Edits to a minibinder against a DUF1540 domain-containing protein

The target was a DUF1540 domain-containing protein from Bacillota.

Target sequence: MRNRLECSVTACRHNDHNLCDLPGIKVEGPGARESRQTCCESFEPRNGGENSLCSSCGCASAETAIDCKAKNCTYNNDCRCEAECVCVGCSCSDVAGKSGTECCTFRQR

Starting binder sequence: PSEEEVVRRVENLSPEEAVETLYRMYLERLLKSEEEREKAKRHFLSRFRVYLEQTGDRREALRRIIRSMLRFARRVRRRNQ

All structures and binding effects described here are model predictions, not experimental findings.

Binding to the target was examined for p.His43Phe + p.Arg47Asn + p.Arg71Asn, and the prediction was a large loss relative to the starting design, the first parent. In the parent, His43 on helix 3 hydrogen-bonded to the backbone of target Cys20 and Glu63, while binder Arg47 (helix 3) and Arg71 (helix 4) formed salt bridges with target Asp16 and Asp21. The mutant could not be placed reliably on the target. Phenylalanine lacks histidine's polar nitrogens and asparagine is uncharged, so any of the edits may have contributed.

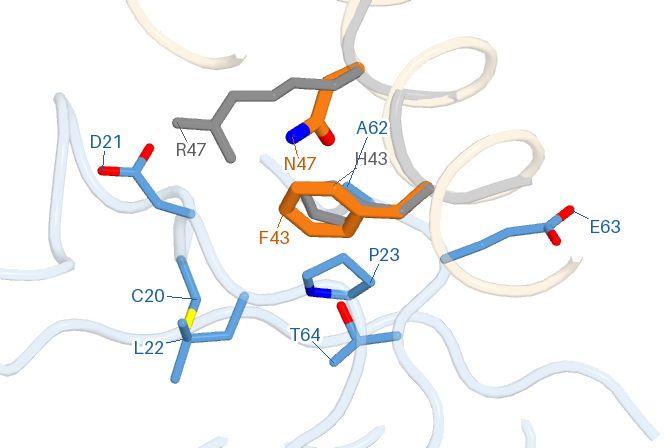
Binder p.His43Phe + p.Arg47Asn laid onto the parent's pose, with old side chains in gray, new ones in orange and target residues, including Cys20, Asp21 and Glu63, in blue. Only one of the repeated predictions is pictured each time, with dashes for its possible hydrogen bonds; the text goes by what most predictions agree on, which may be fewer bonds.

Following p.Arg42Trp + p.Arg47Leu + p.Ser68His, the complex showed severely impaired predicted binding. The edits removed a like-charge pairing of binder Arg42 with target Arg2, but also took away binder Arg47's charge and replaced Ser68, a hydrogen-bond partner of target Asp21. No dependable binding mode emerged. Lost polar contacts around that aspartate were a plausible cause, though no edit was isolated.

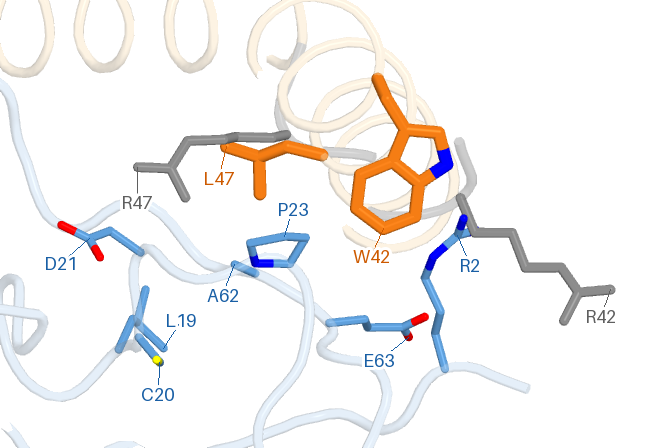
Binder p.Arg47Leu + p.Arg42Trp with target residues including Arg2, Leu19, Asp21 and Glu63.

Introducing p.His43Arg into the binder sharply lowered its predicted affinity. Besides bonding to the target backbone, the histidine had rested against target Leu22 and Pro23. The mutant's placement was uncertain, but the longer, charged arginine probably fitted poorly so close to the target's main chain.

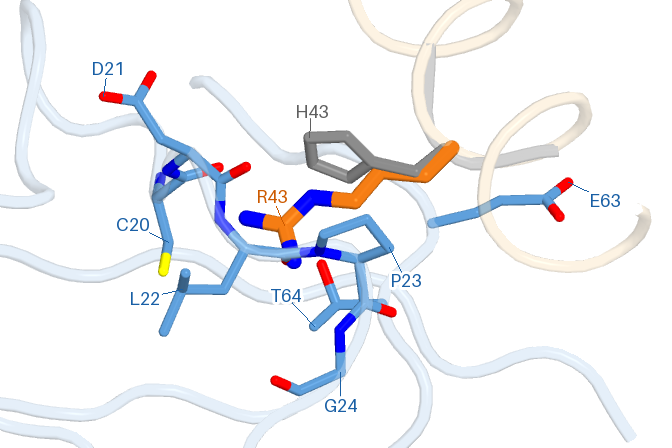
Binder p.His43Arg laid onto the parent's pose, beside target Cys20, Leu22, Pro23 and Glu63.

Where p.Lys39Gly was made, modelled affinity was roughly preserved, and the parent was kept. Binder Lys39, on helix 3, had lain against target Ala65 and near the like charge of target Arg80, whereas glycine only grazed target Pro23. Either the lysine contributed little, or relief of repulsion offset the lost packing.

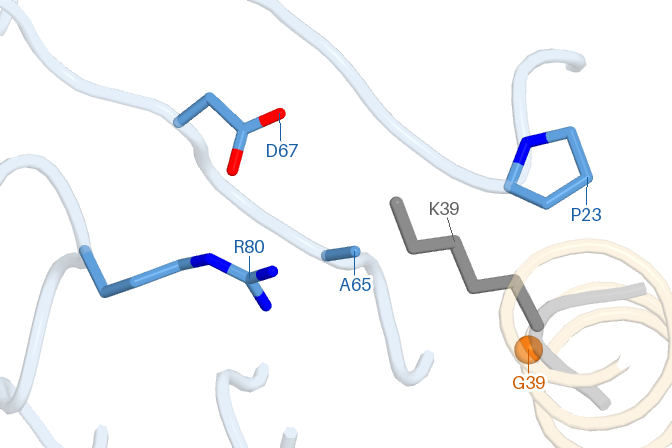
Binder p.Lys39Gly with target Pro23, Ala65, Asp67 and Arg80.

Following p.His43Tyr, the complex was predicted to be less stable. The mutant had no well-defined position on the target. Tyrosine is larger than histidine and carries its polar group farther out, so it may have been unable to reproduce the bonds to the backbone of target Cys20 and Glu63. With the phenylalanine and arginine mutants, this suggested limited room at binder position 43.

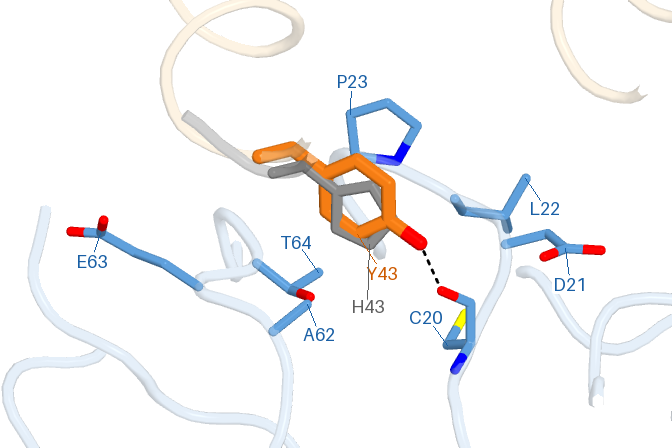
Binder p.His43Tyr with target residues including Cys20, Leu22, Pro23 and Glu63.

For p.Arg75Tyr, the computed result was a large gain in binding, and this mutant became the parent. On helix 4, tyrosine kept the arginine's contacts with target His14 and Leu22 but gave up its salt bridge to target Glu44. Binder Arg78 now paired with that glutamate and binder Arg42 with target Glu63, while binder Arg47 lost a hydrogen bond to the backbone of target Leu19. An aromatic ring probably suited the histidine and leucine surface better, with a neighbouring arginine still available to meet the acid.

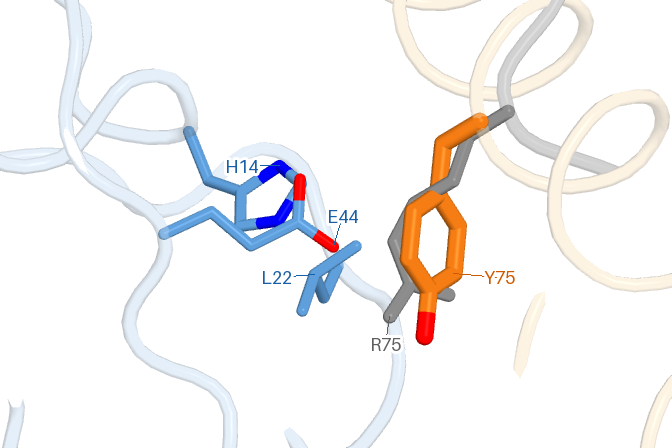
Binder p.Arg75Tyr with target His14, Leu22 and Glu44.

Introducing p.Ser46Trp + p.Arg71Thr + p.Phe72Val greatly lowered the expected affinity. In the parent, Ser46 bonded to the backbone of target Glu63, Arg71 bridged target Asp16 and Asp21, and Phe72 covered target Leu22 and Pro23. No reliable complex was obtained, leaving added bulk, lost charge and reduced hydrophobic cover as possible causes.

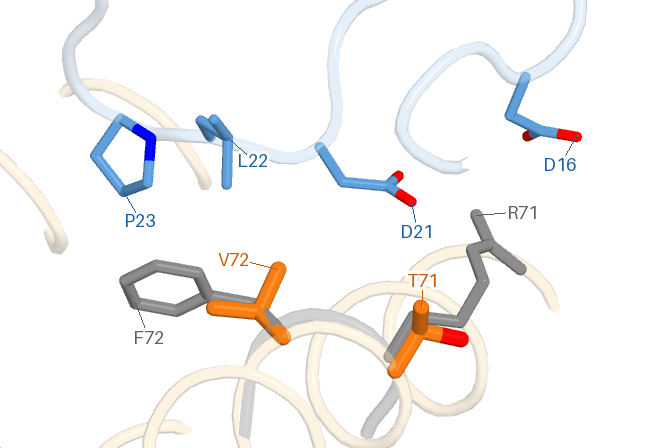
Binder p.Arg71Thr + p.Phe72Val laid onto the parent's pose, with target Asp16, Asp21, Leu22 and Pro23.

Following p.Phe72Tyr, predicted binding was essentially unchanged, and the edit was not retained. Tyrosine sat against target Leu22 and Pro23 as phenylalanine had, although binder Ser68 lost its hydrogen bond to target Asp21. The shared ring appeared to matter more than the added hydroxyl.

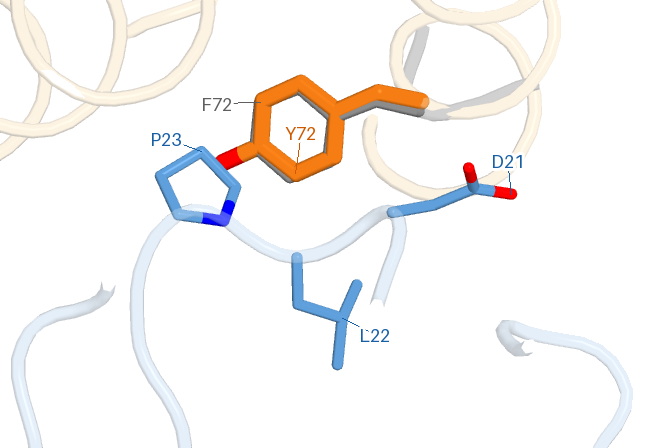
Binder p.Phe72Tyr with target Asp21, Leu22 and Pro23.

Where p.Arg47Ala was made, predicted affinity climbed, and the edit joined Tyr75 in the parent. The arginine had formed salt bridges with target Asp16 and Asp21 and bonded to the backbone of target Cys20, whereas alanine merely brushed target Leu19 and Ala62. Binder His43, Phe44 and Ser46 gained packing against target Asp21, Pro23 and Ala62, respectively, while hydrogen bonds from binder His43 to target Cys20 and binder Ser68 to target Asp21 disappeared. Removing a bulky side chain may have let helix 3 settle more closely, outweighing the polar losses.

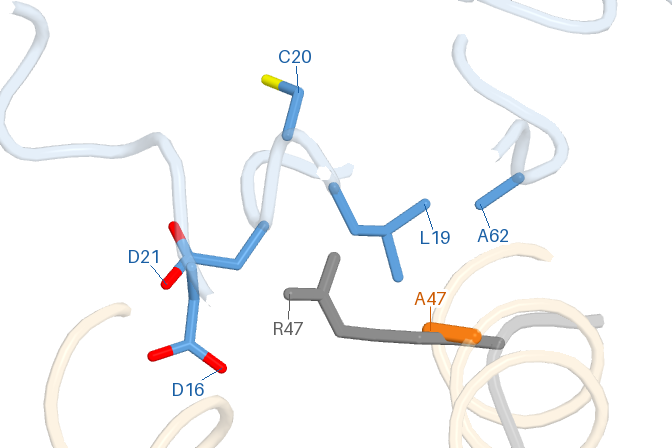
Binder p.Arg47Ala with target Asp16, Leu19, Cys20, Asp21 and Ala62.

Following p.Phe72Tyr in this new parent, the modelled complex was about equally stable. Either ring again covered target Leu22 and Pro23, with no other change in contacts, and phenylalanine was kept.

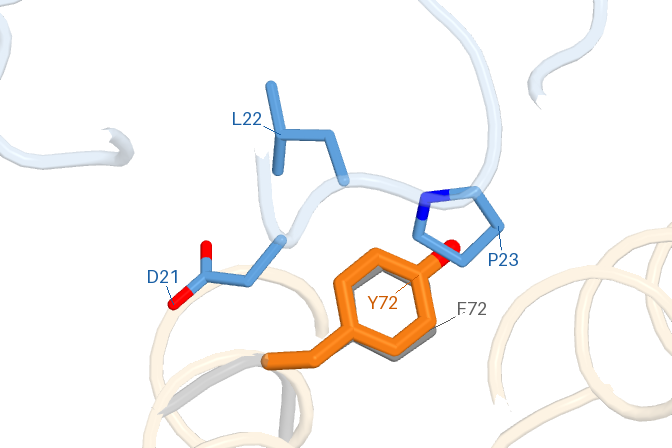
Binder p.Phe72Tyr beside target Asp21, Leu22 and Pro23.

Binding was next examined for p.Lys39Leu, and the prediction was parity with the parent, which stayed in place. Leucine met target Ala65 as lysine had. Binder His43 regained its bond to the backbone of target Cys20, and binder Ser46 lost its packing against target Ala62. As with glycine, the side chain at this position seemed to matter little.

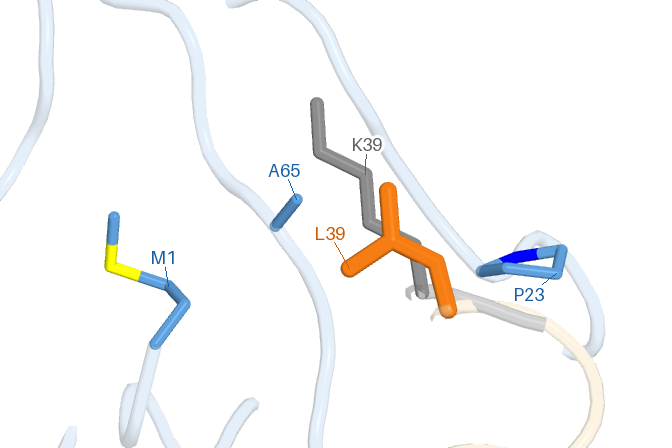
Binder p.Lys39Leu with target Met1, Pro23 and Ala65.

Following p.Arg42Tyr + p.Phe44Tyr + p.Phe72Ile, the complex showed strongly impaired computed binding. Binder Arg42 had leaned on target Glu63, and both phenylalanines had contacted target Pro23. The mutant's contacts could not be assigned with confidence. Branched isoleucine may have been a poor substitute for a flat ring, but its effect was not separated from that of the tyrosines.

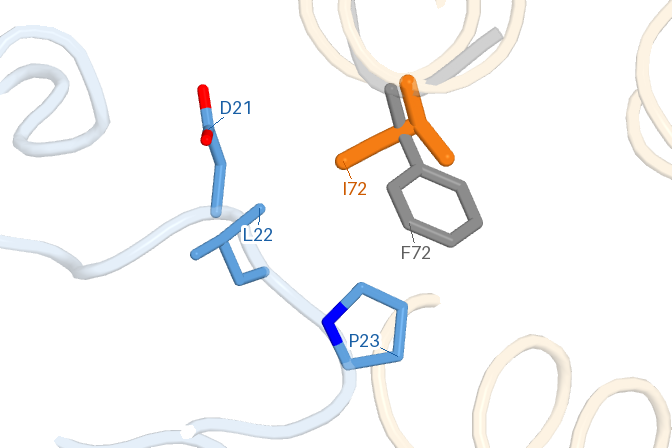
Binder p.Phe72Ile laid onto the parent's pose, with target Asp21, Leu22 and Pro23.

Introducing p.Arg42Glu + p.Arg64Gly + p.Phe72Ser lowered predicted affinity by a wide margin. No trustworthy arrangement was found, and each edit carried a plausible cost. Glutamate could repel target Glu63, glycine removed the side chain that met target His17 and could loosen helix 4, and serine offered little cover for target Leu22 and Pro23.

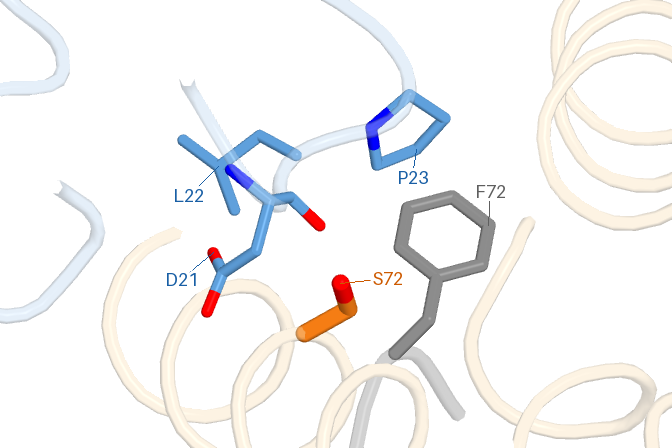
Binder p.Phe72Ser with target Asp21, Leu22 and Pro23.

Where p.His43Ser + p.Phe44Tyr + p.Ala47Lys was made, modelled affinity rose, and all three edits passed into the parent. Binder Ser43 kept histidine's contact with target Pro23 and its bond to the backbone of target Glu63, but no longer reached target Asp21 or Leu22. Binder Tyr44 exchanged packing against target Pro23 for a hydrogen bond to the backbone of target Asp21. Binder Lys47 stretched across target Leu19 and Ala62, which alanine had only skimmed, and bonded to the backbone of target Cys20.

Elsewhere, binder Ala40 met target Pro23, binder Ser46 bonded to target Arg4 and binder Tyr51 to the backbone of target Asp16, while binder Gln54 lost its bond to the backbone of target His17. Better hydrogen bonding along the target loop probably helped, although no single edit could be credited.

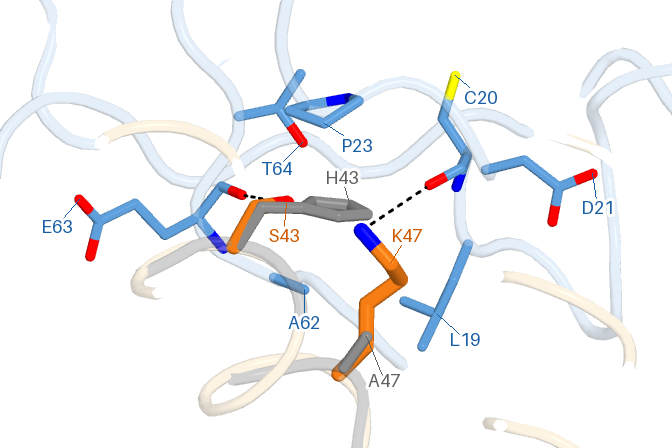
Binder p.His43Ser + p.Ala47Lys with target residues including Leu19, Cys20, Pro23, Ala62 and Glu63.

Following p.Lys47Ala, the complex was predicted to be far less stable. Alanine could supply neither lysine's reach across target Leu19 and Ala62 nor its bond to target Cys20, and the binder's placement became uncertain. Alanine had served well beside binder His43 and Phe44, so the need for lysine beside Ser43 and Tyr44 suggested that these positions were coupled.

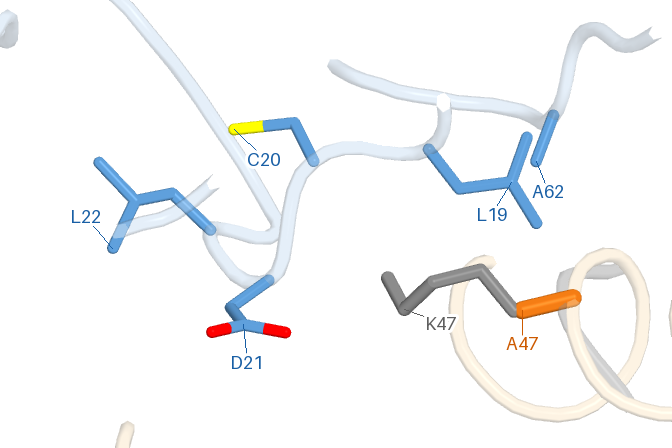
Binder p.Lys47Ala laid onto the parent's pose, beside target Leu19, Cys20, Asp21 and Ala62.

For p.Ala18Val + p.Val50Asn + p.Tyr75Leu, the computed result was a large loss of binding relative to the parent. Binder Ala18, on helix 2, had made no consistent target contact, whereas Val50 had touched target Leu19 and Tyr75 had spanned target His14, Leu22 and Glu44. The mutant gave no dependable structure of the complex. Loss of the ring, a polar group against leucine or disturbed packing within the binder could each have contributed.

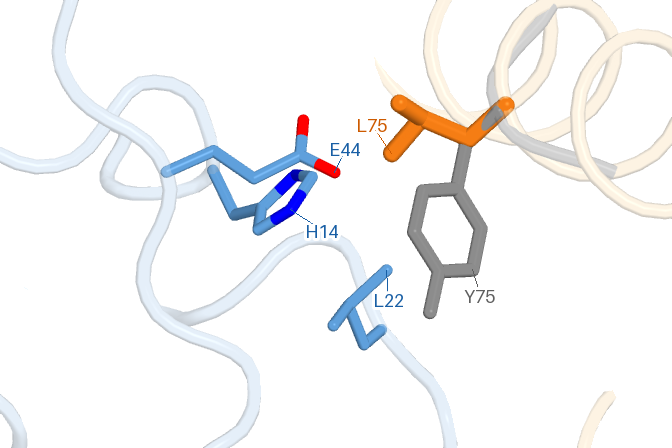
Binder p.Tyr75Leu laid onto the parent's pose, with target His14, Leu22 and Glu44.

Following p.Arg42Lys + p.Tyr44Met + p.Ser68Asn, predicted binding was severely impaired. Binder Lys42 scarcely reached target Glu63, arginine's former salt-bridge partner. Binder Met44 grazed target Asp21 and Asn68 rested against it, but neither kept its predecessor's hydrogen bond. Binder Lys47 gained a bond to the backbone of target Leu22, while binder Ala40, Tyr51 and Arg64 lost interactions with target Pro23, the Asp16 backbone and His17, respectively. A thinner polar network was the likely collective cause.

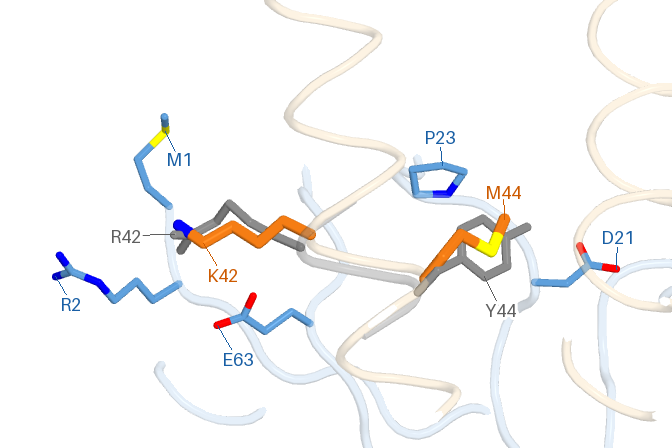
Binder p.Arg42Lys + p.Tyr44Met with target residues including Asp21, Pro23 and Glu63.

Introducing p.Lys47Arg + p.Val50Ala + p.Gln54Ile steeply lowered the expected affinity. Binder Arg47 still bonded to the backbone of target Cys20 but lay against target Asp21 instead of Leu19 and Ala62. Binder Ala50 hardly reached target Leu19, position 54 remained marginal, and binder Tyr51 lost its bond to the backbone of target Asp16. Together, the edits probably left the target's Leu19 poorly covered.

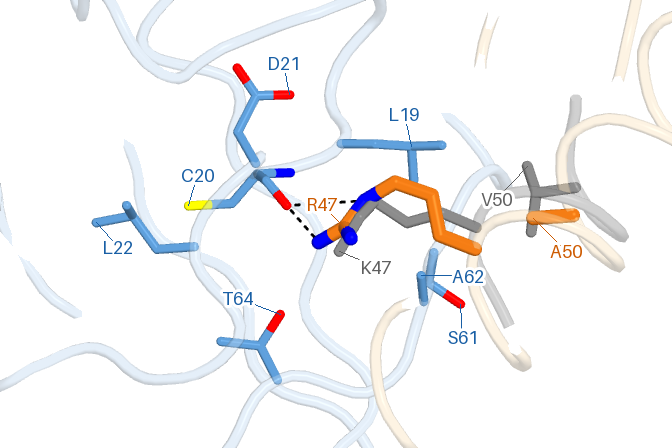
Binder p.Lys47Arg + p.Val50Ala with target residues including Leu19, Cys20, Asp21 and Ala62.

The best design of the series carried p.His43Ser + p.Phe44Tyr + p.Arg47Lys + p.Arg75Tyr and was predicted to bind far better than the starting design, through a confidently modelled interface.

Final binder sequence: PSEEEVVRRVENLSPEEAVETLYRMYLERLLKSEEEREKAKRSYLSKFRVYLEQTGDRREALRRIIRSMLRFARYVRRRNQ

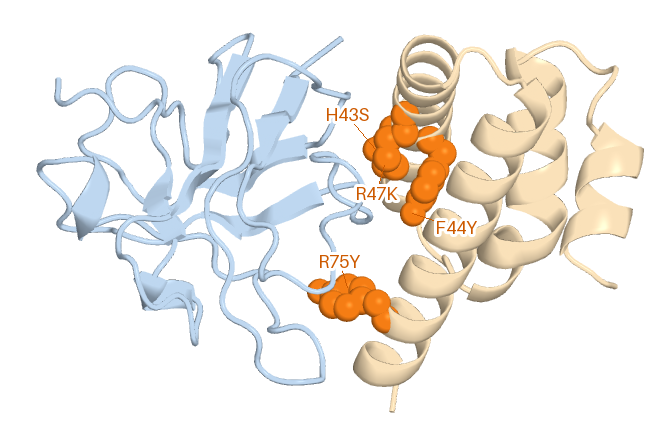
The whole final complex, with the target in pale blue, the binder in pale orange and side chains that differ from the start as orange spheres.

Overall, the predictions favored a binder that met the target's loops with helices 3 and 4. On helix 4, they favored tyrosine at 75 against target His14 and Leu22, and phenylalanine or tyrosine at 72 over target Leu22 and Pro23. On helix 3, they favored a small polar residue at 43, tyrosine at 44 and lysine at 47 as a set, each bonding to the target backbone. The best design also paired binder Arg42 with target Glu63, Arg71 with target Asp16 and Asp21, and Arg78 with target Glu44. It kept hydrogen-bonding serines at 46 and 68 and covered target Leu19 with binder Val50 and Tyr51, though none of these supporting residues was tested alone.

Binder position 39 tolerated both glycine and leucine. The predictions disfavored residues larger than histidine at 43, alanine at 47 alongside Ser43 and Tyr44, and combinations that removed the ring at 72 or the hydrogen bonds to target Asp21. Arginine at 47 ranked below alanine despite its salt bridges, suggesting that fit against this target loop counted for more than charge pairing alone.